A proline lies on an exposed strand of the target, offering a nonpolar ring between an arginine and a glutamate. The target is a LytTR family transcriptional regulator DNA-binding domain-containing protein from Atopobiaceae, possibly a single domain of it, and the binder is a 64-residue minibinder with two helices. Every complex here is a computer model, and every binding outcome is a prediction drawn from such models, with nothing measured.

Target sequence: MEVRVIEEKGRRSIAVRVLSAPGDGRAAALARRISLLDGRVSGYPAGGPERRLVALADIVLFEVAETRARMLLRSGEELESTLRLCEIETALEGSEFVRVSRQIIVNFALVRTIRPELAGRLTLRLENGCEVLVTRTYVSAIRRRLEMGDSYEKR

Starting binder: NIYEEFAEWGRRFRRLIARLERELERVEAEDPDSPEAVRLRRQLRRARRFFMLLLDEYQREQAA

Computed backbone of the complex, before any changes:
């Protein structure tokens, strides 16, 4: 793979172009990784073929819908992802996004209330009013994420 | 008992905040502009925010 830096007079922002043979899926995968470095992910509006880049900060949660993930935006808009929830979790490791069940990844920057429940469970209320019950198993993952020095990878 | 659950989370948040404060003090003494200092400040803000959310919810539980 060849990488070049090209300086252009009058540029206001960085642009990245990935050049490849037609149908080379490695180009699309690279472009997705570069978008994530810029804090953005791809989503597809229902009924439309056109991909849209979405800022991570605008996403309230990802959830499983049938077989694929979809994202719910702060605007109330829903977009579909080509990725499964496990793939999204891996791609967003280290971010504000935390998996809280088999079906849901939550943007912790947009959590508005935290309520402990009996039997070691936790209820999260999100900016959009959704409530998510976190079972005991996933509460441990949340604790590790919040207590980073105690649990992440070195344990 | 729900109040025991609140207490456990409260202890964990207080312990986390205290640890982050100590780590940040050490790192800032060495280099306040380091990537580590920036990360620790972000983690501390998040921990403090969640602790305040917990306290607010505890207050609502007492009023109910």
């Amino acid at each position: 793979m060849e990488v070049r830096v090209i300086e252009e007079k009058g540029r206001r922002s960085i642009a990245v172009r990935v050049l490849s043979a037609p149908g080379d899926g490695r180009a699309a995968a690279l472009a997705r990784r570069i978008s994530l470095l810029d804090g953005r992910v791809s989503g597809y509006p229902a009924g439309g073929p056109e991909r849209r880049l979405v800022a991570l900060a605008d996403i309230v949660l990802f959830e499983v819908a049938e077989t694929r993930a979809r994202m719910l935006l702060r605007s109330g808009e829903e977009l579909e992802s080509t990725l499964r929830l496990c793939e999204i979790e891996t791609a967003l490791e280290g971010s504000e996004f935390v998996r809280v069940s088999r079906q849901i990844i939550v943007n912790f920057a947009l959590v508005r209330t935290i309520r402990p429940e009996l039997a070691g469970r936790l209820t999260l209320r999100l900016e959009n009013g959704c409530e998510v019950l976190v079972t005991r198993t996933y509460v441990s993952a949340i604790r590790r994420r919040l207590e980073m020095g105690d649990s992440y990878e070195k344990r | 008992n729900i109040y025991e659950e609140f207490a456990e989370w409260g202890r964990r948040f207080r312990r986390l905040i205290a640890r982050l404060e100590r780590e940040l003090e050490r790192v800032e003494a060495e280099d306040p502009d380091s990537p580590e200092a920036v990360r620790l400040r972000r983690q501390l803000r998040r921990a403090r925010r969640f602790f305040m959310l917990l306290l607010d919810e505890y207050q609502r539980e007492q009023a109910a």

Residues numbered above 64 always belong to the target, and all others mentioned belong to the binder. The proline is P116, and the binder's F6, W9 and L54 gather around it. Nearby, F13, L16 and F50 meet L146 on a target helix. Each design is made from the best one so far, the incumbent, and compared with it.

We begin with D56G, at a second-helix aspartate that has no lasting contact with the target. Introduced into the incumbent, it produces a predicted loss in binding. Glycine makes no contact either, and the distant salt bridge between R12 and E147 disappears. Glycine's flexibility may weaken the helix, but local contacts do not explain the result.

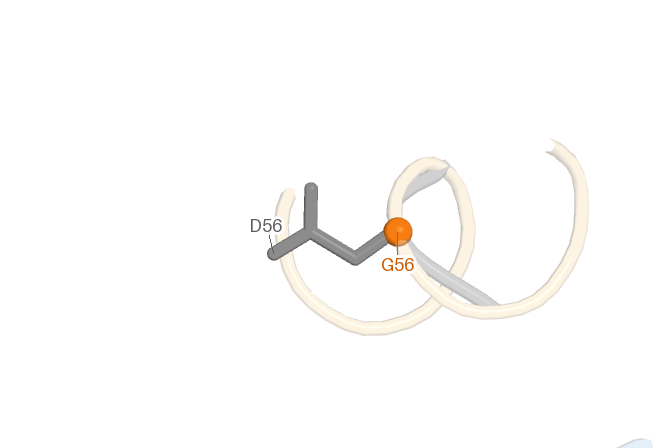
D56G, with no target residue near enough to draw; close-ups show the old side chain in gray, the new in orange and target residues in blue. Throughout, dashed lines are the polar contacts of just the one model drawn; the description keeps to bonds found in a majority of the models.

R46K alters a second-helix arginine that forms a salt bridge with E96 and sits near the like-charged R145. Judged against the incumbent, this variant's modelled hold on the target is looser. Lysine keeps the bridge and is no longer close to R145, so charge alone seems insufficient. Arginine's longer reach and broader hydrogen-bonding group may matter.

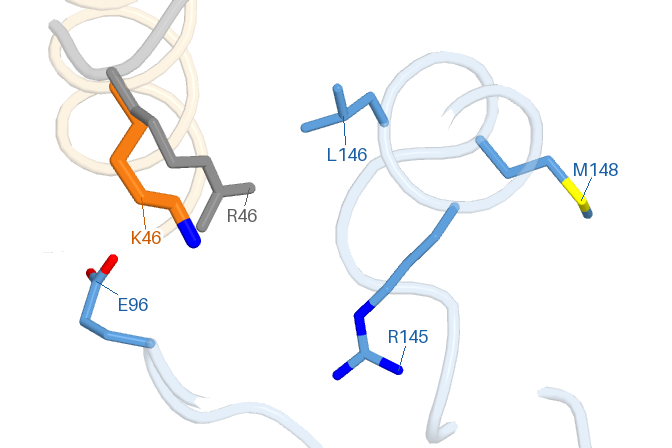
R46K with target residues E96, R145, L146 and M148.

The next design combines L53F, R60K and E61P in the second helix. L53 rests against R112 and I114, R60 grazes T113, and E61 pairs with R115. The predicted outcome is a steep decline, and the model cannot place the binder reliably. Proline removes a charge and disrupts helices, while phenylalanine may crowd the strand, but their effects cannot be separated.

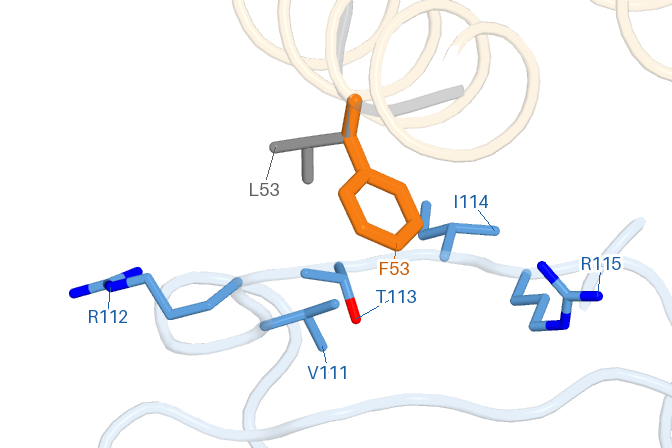
L53F overlaid on the earlier pose, with target residues V111 through R115.

E57K reverses the charge of a second-helix glutamate that lies along R115 and forms a salt bridge with it. This binder is predicted to underperform the incumbent by a wide margin. No dependable arrangement of the complex emerges, probably because lysine turns an attraction to R115 into a repulsion.

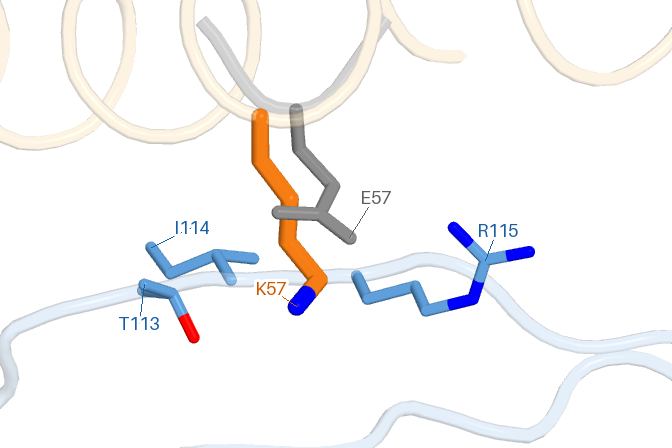
E57K overlaid on the earlier pose, with target residues T113, I114 and R115.

Now take R19H, Q43V and F50V together. R19 hydrogen-bonds to the backbone of E147, Q43 brushes M148, and F50 nestles among F108, I114 and L146. For this variant, computed binding strength shrinks sharply, and the binder's position becomes uncertain. Valine could leave a cavity in that hydrophobic patch, although the other substitutions may also contribute.

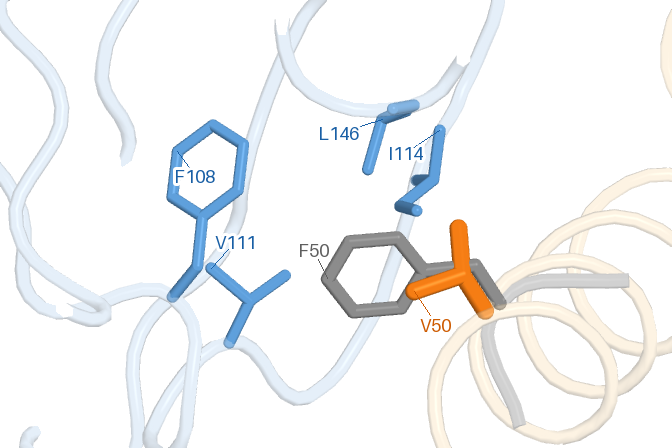
F50V overlaid on the earlier pose, with target residues F108, V111, I114 and L146.

R12G removes a first-helix side chain that bridges to E147 but also presses against the positive R143. In the incumbent, it produces a predicted gain in binding. G12 only skims M148, but W9 and F13 now lie against that methionine, F13 leaves L146, and R19 gains a salt bridge with E147. Relief of the repulsion with R143 may outweigh the lost bridge. This design becomes the incumbent.

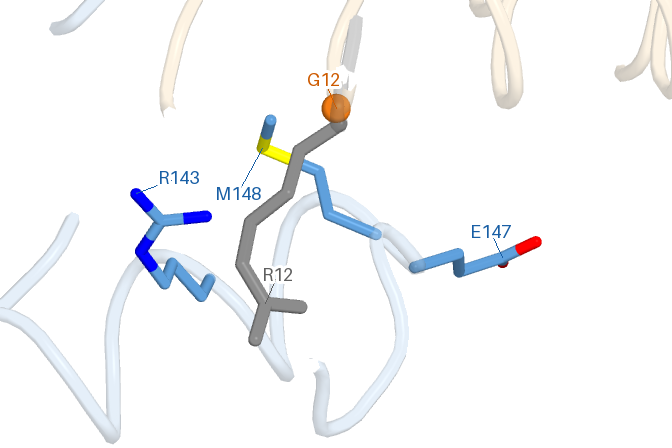
R12G with target residues R143, E147 and M148.

E8A, R46G and E57Q come next. In the current model, E8 leans on Y152, R46 pairs with E96 and touches L146, and E57 pairs with R115. The variant's predicted hold is much looser than the incumbent's. A8 and G46 lose touch with the target, while Q57 stays beside R115 without a salt bridge. F13 and L16 gain contact with L146, apparently too little to offset the combined losses.

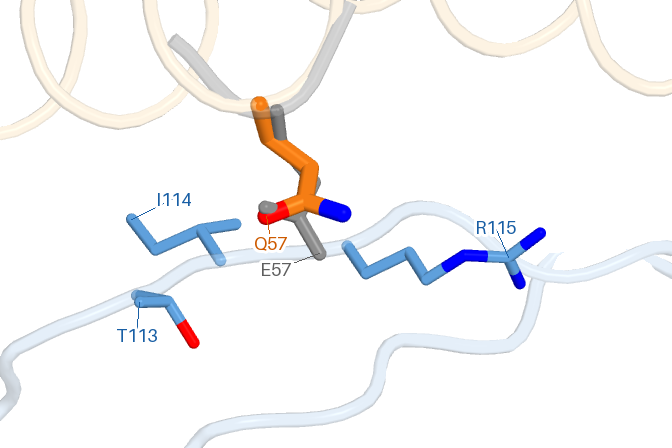
E57Q with target residues T113, I114 and R115.

Another design joins R46G to N1S and F13L. Here R46 has its contacts with E96 and L146, the terminal N1 grazes L118, and F13 lies against M148. The computed outcome is a decline. S1 still grazes L118, L13 makes no sustained contact, and G46 only brushes E96. Elsewhere, E8 pairs with R143 and L16 meets L146, but L16 and Q43 lose contacts with E147. Losing R46 is a plausible cause, given the lysine result, though it is not isolated.

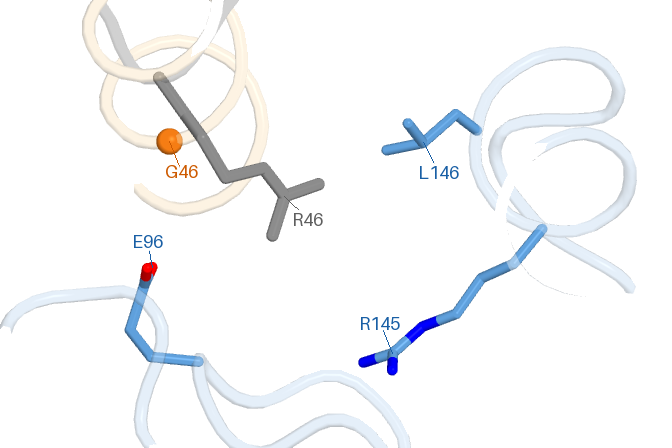
R46G with target residues E96, R145 and L146.

F13Y adds a hydroxyl to the first-helix ring that rests on M148. The resulting binder falls far short of the incumbent in predicted binding, and its placement is unreliable. The hydroxyl may be too bulky here, or be buried among nonpolar side chains without a hydrogen-bond partner.

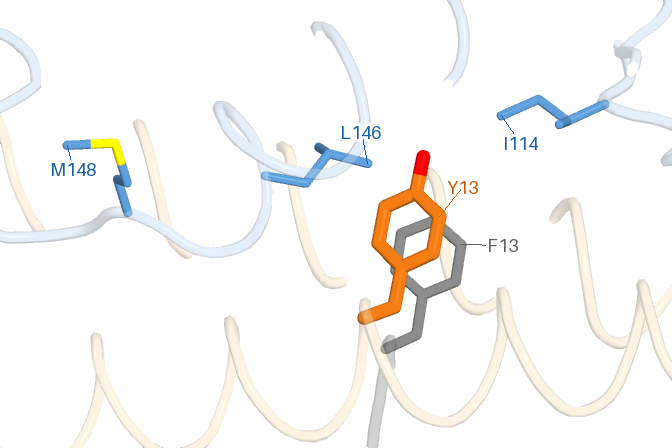
F13Y with target residues I114, L146 and M148.

Consider F6L, R42I and E57A. F6 covers P116, R42 lightly touches E96, and E57 bridges to R115. Expected binding strength shrinks greatly, with no trustworthy model of the complex. Aromatic rings stack well on proline, so leucine may fit less well, and alanine offers R115 little. Neither effect can be singled out.

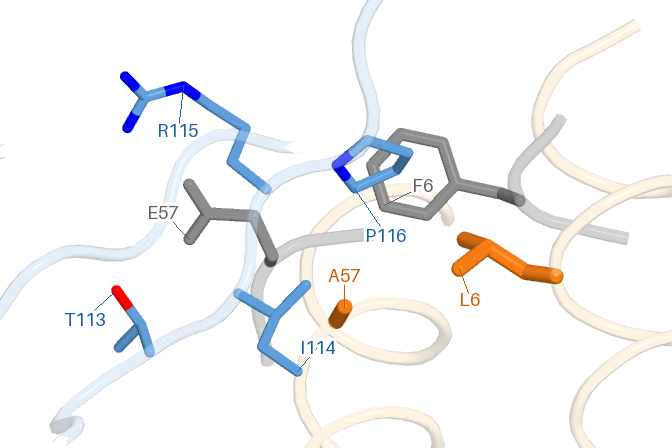
E57A and F6L with target residues T113, I114, R115 and P116.

N1S returns alongside E5N and R39D. N1 brushes L118, E5 skims the stretch from P116 to G120, and R39 forms a salt bridge with E147. Introduced together, they produce a large predicted loss, leaving the binding geometry unresolved. Aspartate could repel E147, but the substitutions near the amino terminus cannot be excluded.

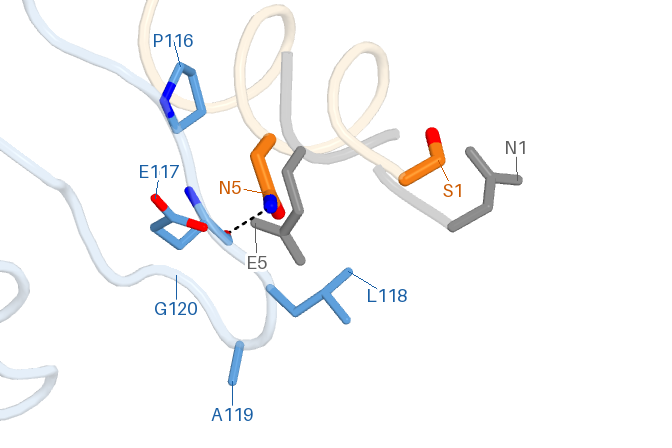
E5N and N1S with target residues P116 through G120.

E57Q is now made alone, neutralizing the glutamate paired with R115. Its modelled hold is neither firmer nor looser than the incumbent's. Glutamine lies along I114 and R115, while the salt bridges from this position to R115 and from R19 to E147 both go. Position 57 apparently tolerates a neutral side chain of similar shape, though not lysine. The earlier loss with E8A and R46G therefore probably involves those substitutions. The incumbent stays.

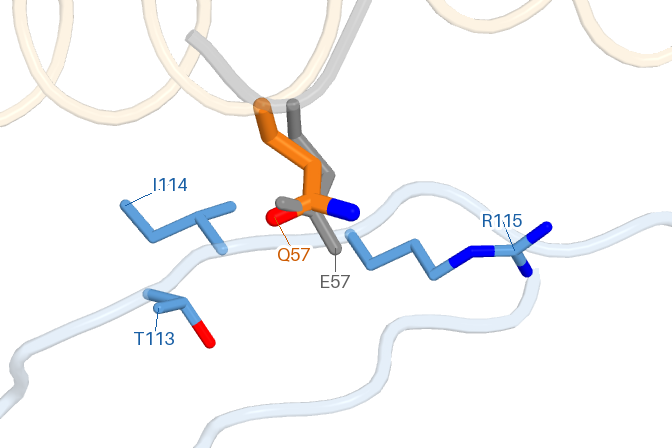
E57Q with target residues T113, I114 and R115.

G10F puts a large ring at a first-helix position with no persistent target contact. The predicted outcome is essentially no change. Phenylalanine also fails to engage the target, suggesting that added bulk here has nothing on the target to grip.

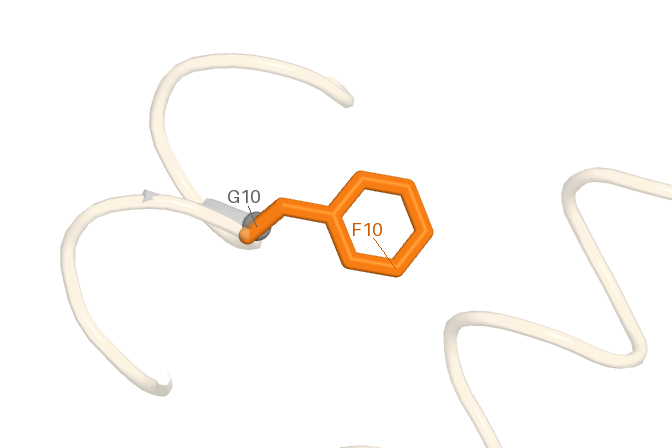
G10F, with no target residue near enough to draw.

R39G removes a second-helix arginine that pairs with E147. This binder roughly matches the incumbent in computed binding. Glycine makes no contact, and Q43 loses its hydrogen bond to E147, so both interactions appear dispensable. If R39D contributed to the earlier loss, its negative charge is a likelier reason than the missing bridge.

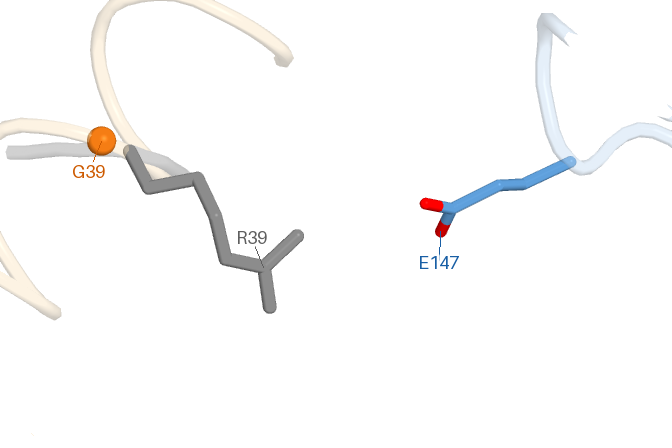
R39G with target residue E147.

The next combination is G12W, F13L and E57Q. G12 skims M148, F13 rests on it, and E57 pairs with R115. For this variant, predicted binding strength grows. W12 spreads across R143, L146 and E147, L13 grazes L146, and Q57 lies along I114 and R115. E8 gains a bridge to R143, L16 meets L146, and Q43 shifts its hydrogen bond to the E147 backbone. W9 leaves M148, and R19 loses its salt bridge.

Tryptophan plausibly supplies broad contact without arginine's repulsion, and the smaller leucine may make room for it. E57Q was neutral alone, but neither of the other substitutions is isolated. All three carry forward into the new incumbent.

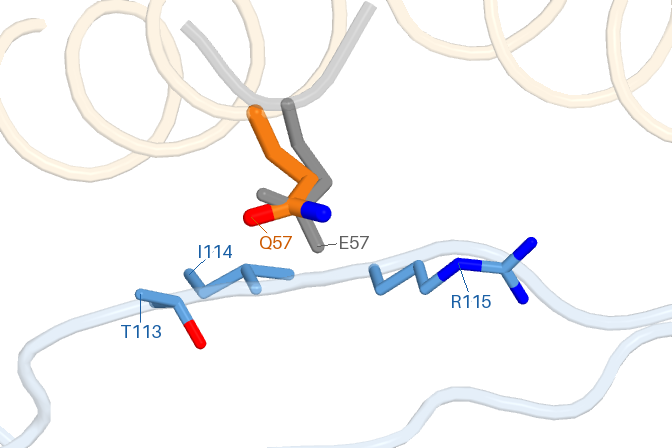
E57Q with target residues T113, I114 and R115.

L16I reshapes a first-helix leucine that touches L146 and E147. Introduced into the incumbent, it produces no net change in predicted binding. Isoleucine retains only the E147 contact, and Q43 loses its backbone hydrogen bond there. This position seems to tolerate either branching pattern, and leucine is kept.

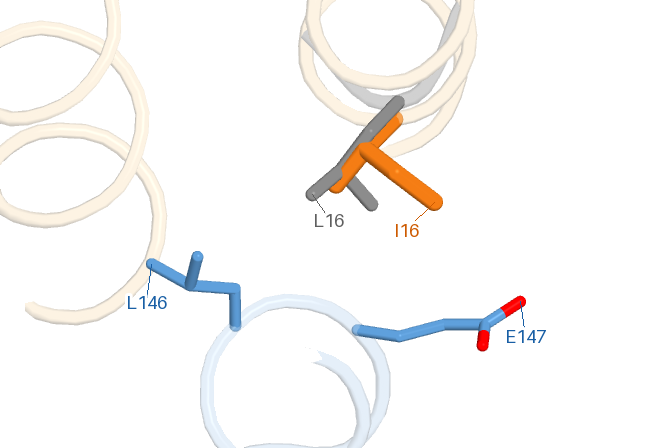
L16I with target residues L146 and E147.

F6W, V27A and R49N are then combined. F6 covers P116, and V27 has no regular target contact. R49 touches A109 and hydrogen-bonds to the backbone of F108, A109 and V111, close to the positive R112. The variant's expected hold is about as firm as the incumbent's. W6 reaches R115 as well as P116, and L54 gains I114, while A27 and N49 make no lasting contact. Added packing and reduced repulsion may balance the lost hydrogen bonds. None of these substitutions is retained.

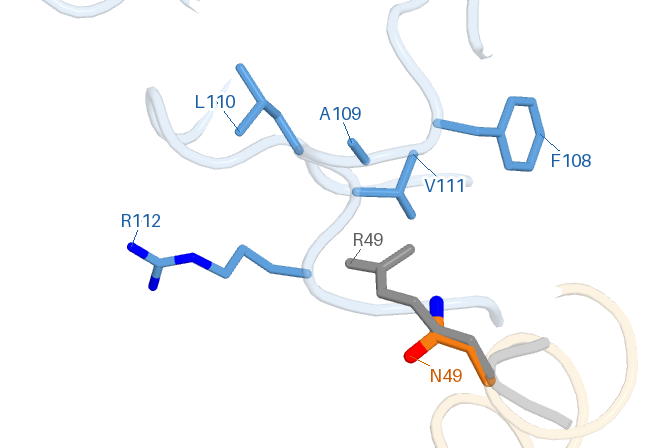
R49N with target residues F108 through R112.

I2T places a polar side chain near the start of the first helix, where isoleucine lies against E117 and L118. The computed outcome for binding is no appreciable change. Threonine gives up those contacts and hydrogen-bonds to R115, apparently an even trade at the edge of the interface.

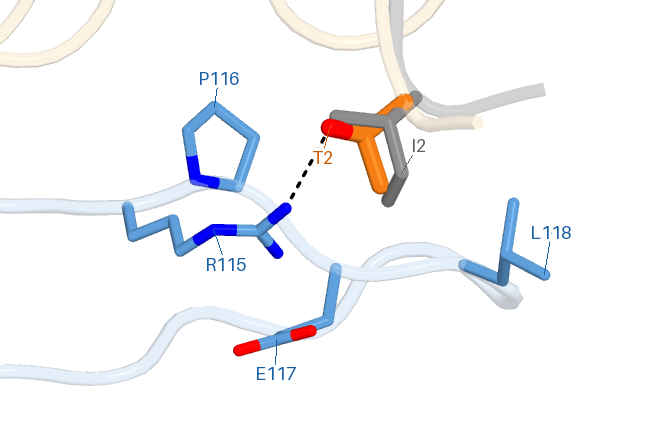
I2T with target residues R115, P116, E117 and L118.

The best design overall carries R12W, F13L and E57Q relative to the start, reaching tryptophan by way of glycine. It is predicted to bind far better than the starting binder, and its interface is modelled with confidence.

Final binder: NIYEEFAEWGRWLRRLIARLERELERVEAEDPDSPEAVRLRRQLRRARRFFMLLLDQYQREQAA

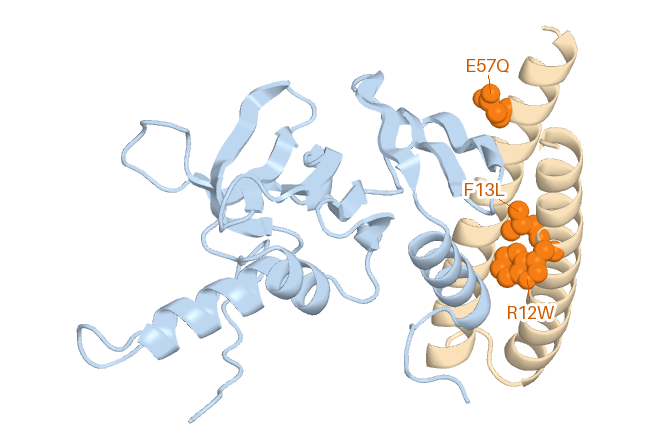
The final complex, with the target in pale blue, the binder in pale orange and side chains that differ from the start as orange spheres.

For this target, the predictions favor a nonpolar center with carefully placed polar groups around it. Aromatics at binder positions 6 and 9, together with L54, cover P116, and W9 also reaches L122, V139 and R143. F50 fills the patch formed by F108, I114, I142 and L146, with L53 alongside. These roles rest on modelled contacts and combined substitutions, so their individual weights are uncertain. Beside R143, position 12 does better uncharged, and best as tryptophan paired with leucine at 13. Position 16 accepts leucine or isoleucine.

Around that center, the models favor arginine at 46 facing E96, and glutamate or glutamine at 57 against R115, where E61 also supplies a negative charge. Positions 2, 10 and 39 allow some freedom. The predictions argue against lysine at 46 or 57, tyrosine at 13 and glycine at 56. More tentatively, they discourage shrinking F6 or F50, aspartate at 39 and proline at 61.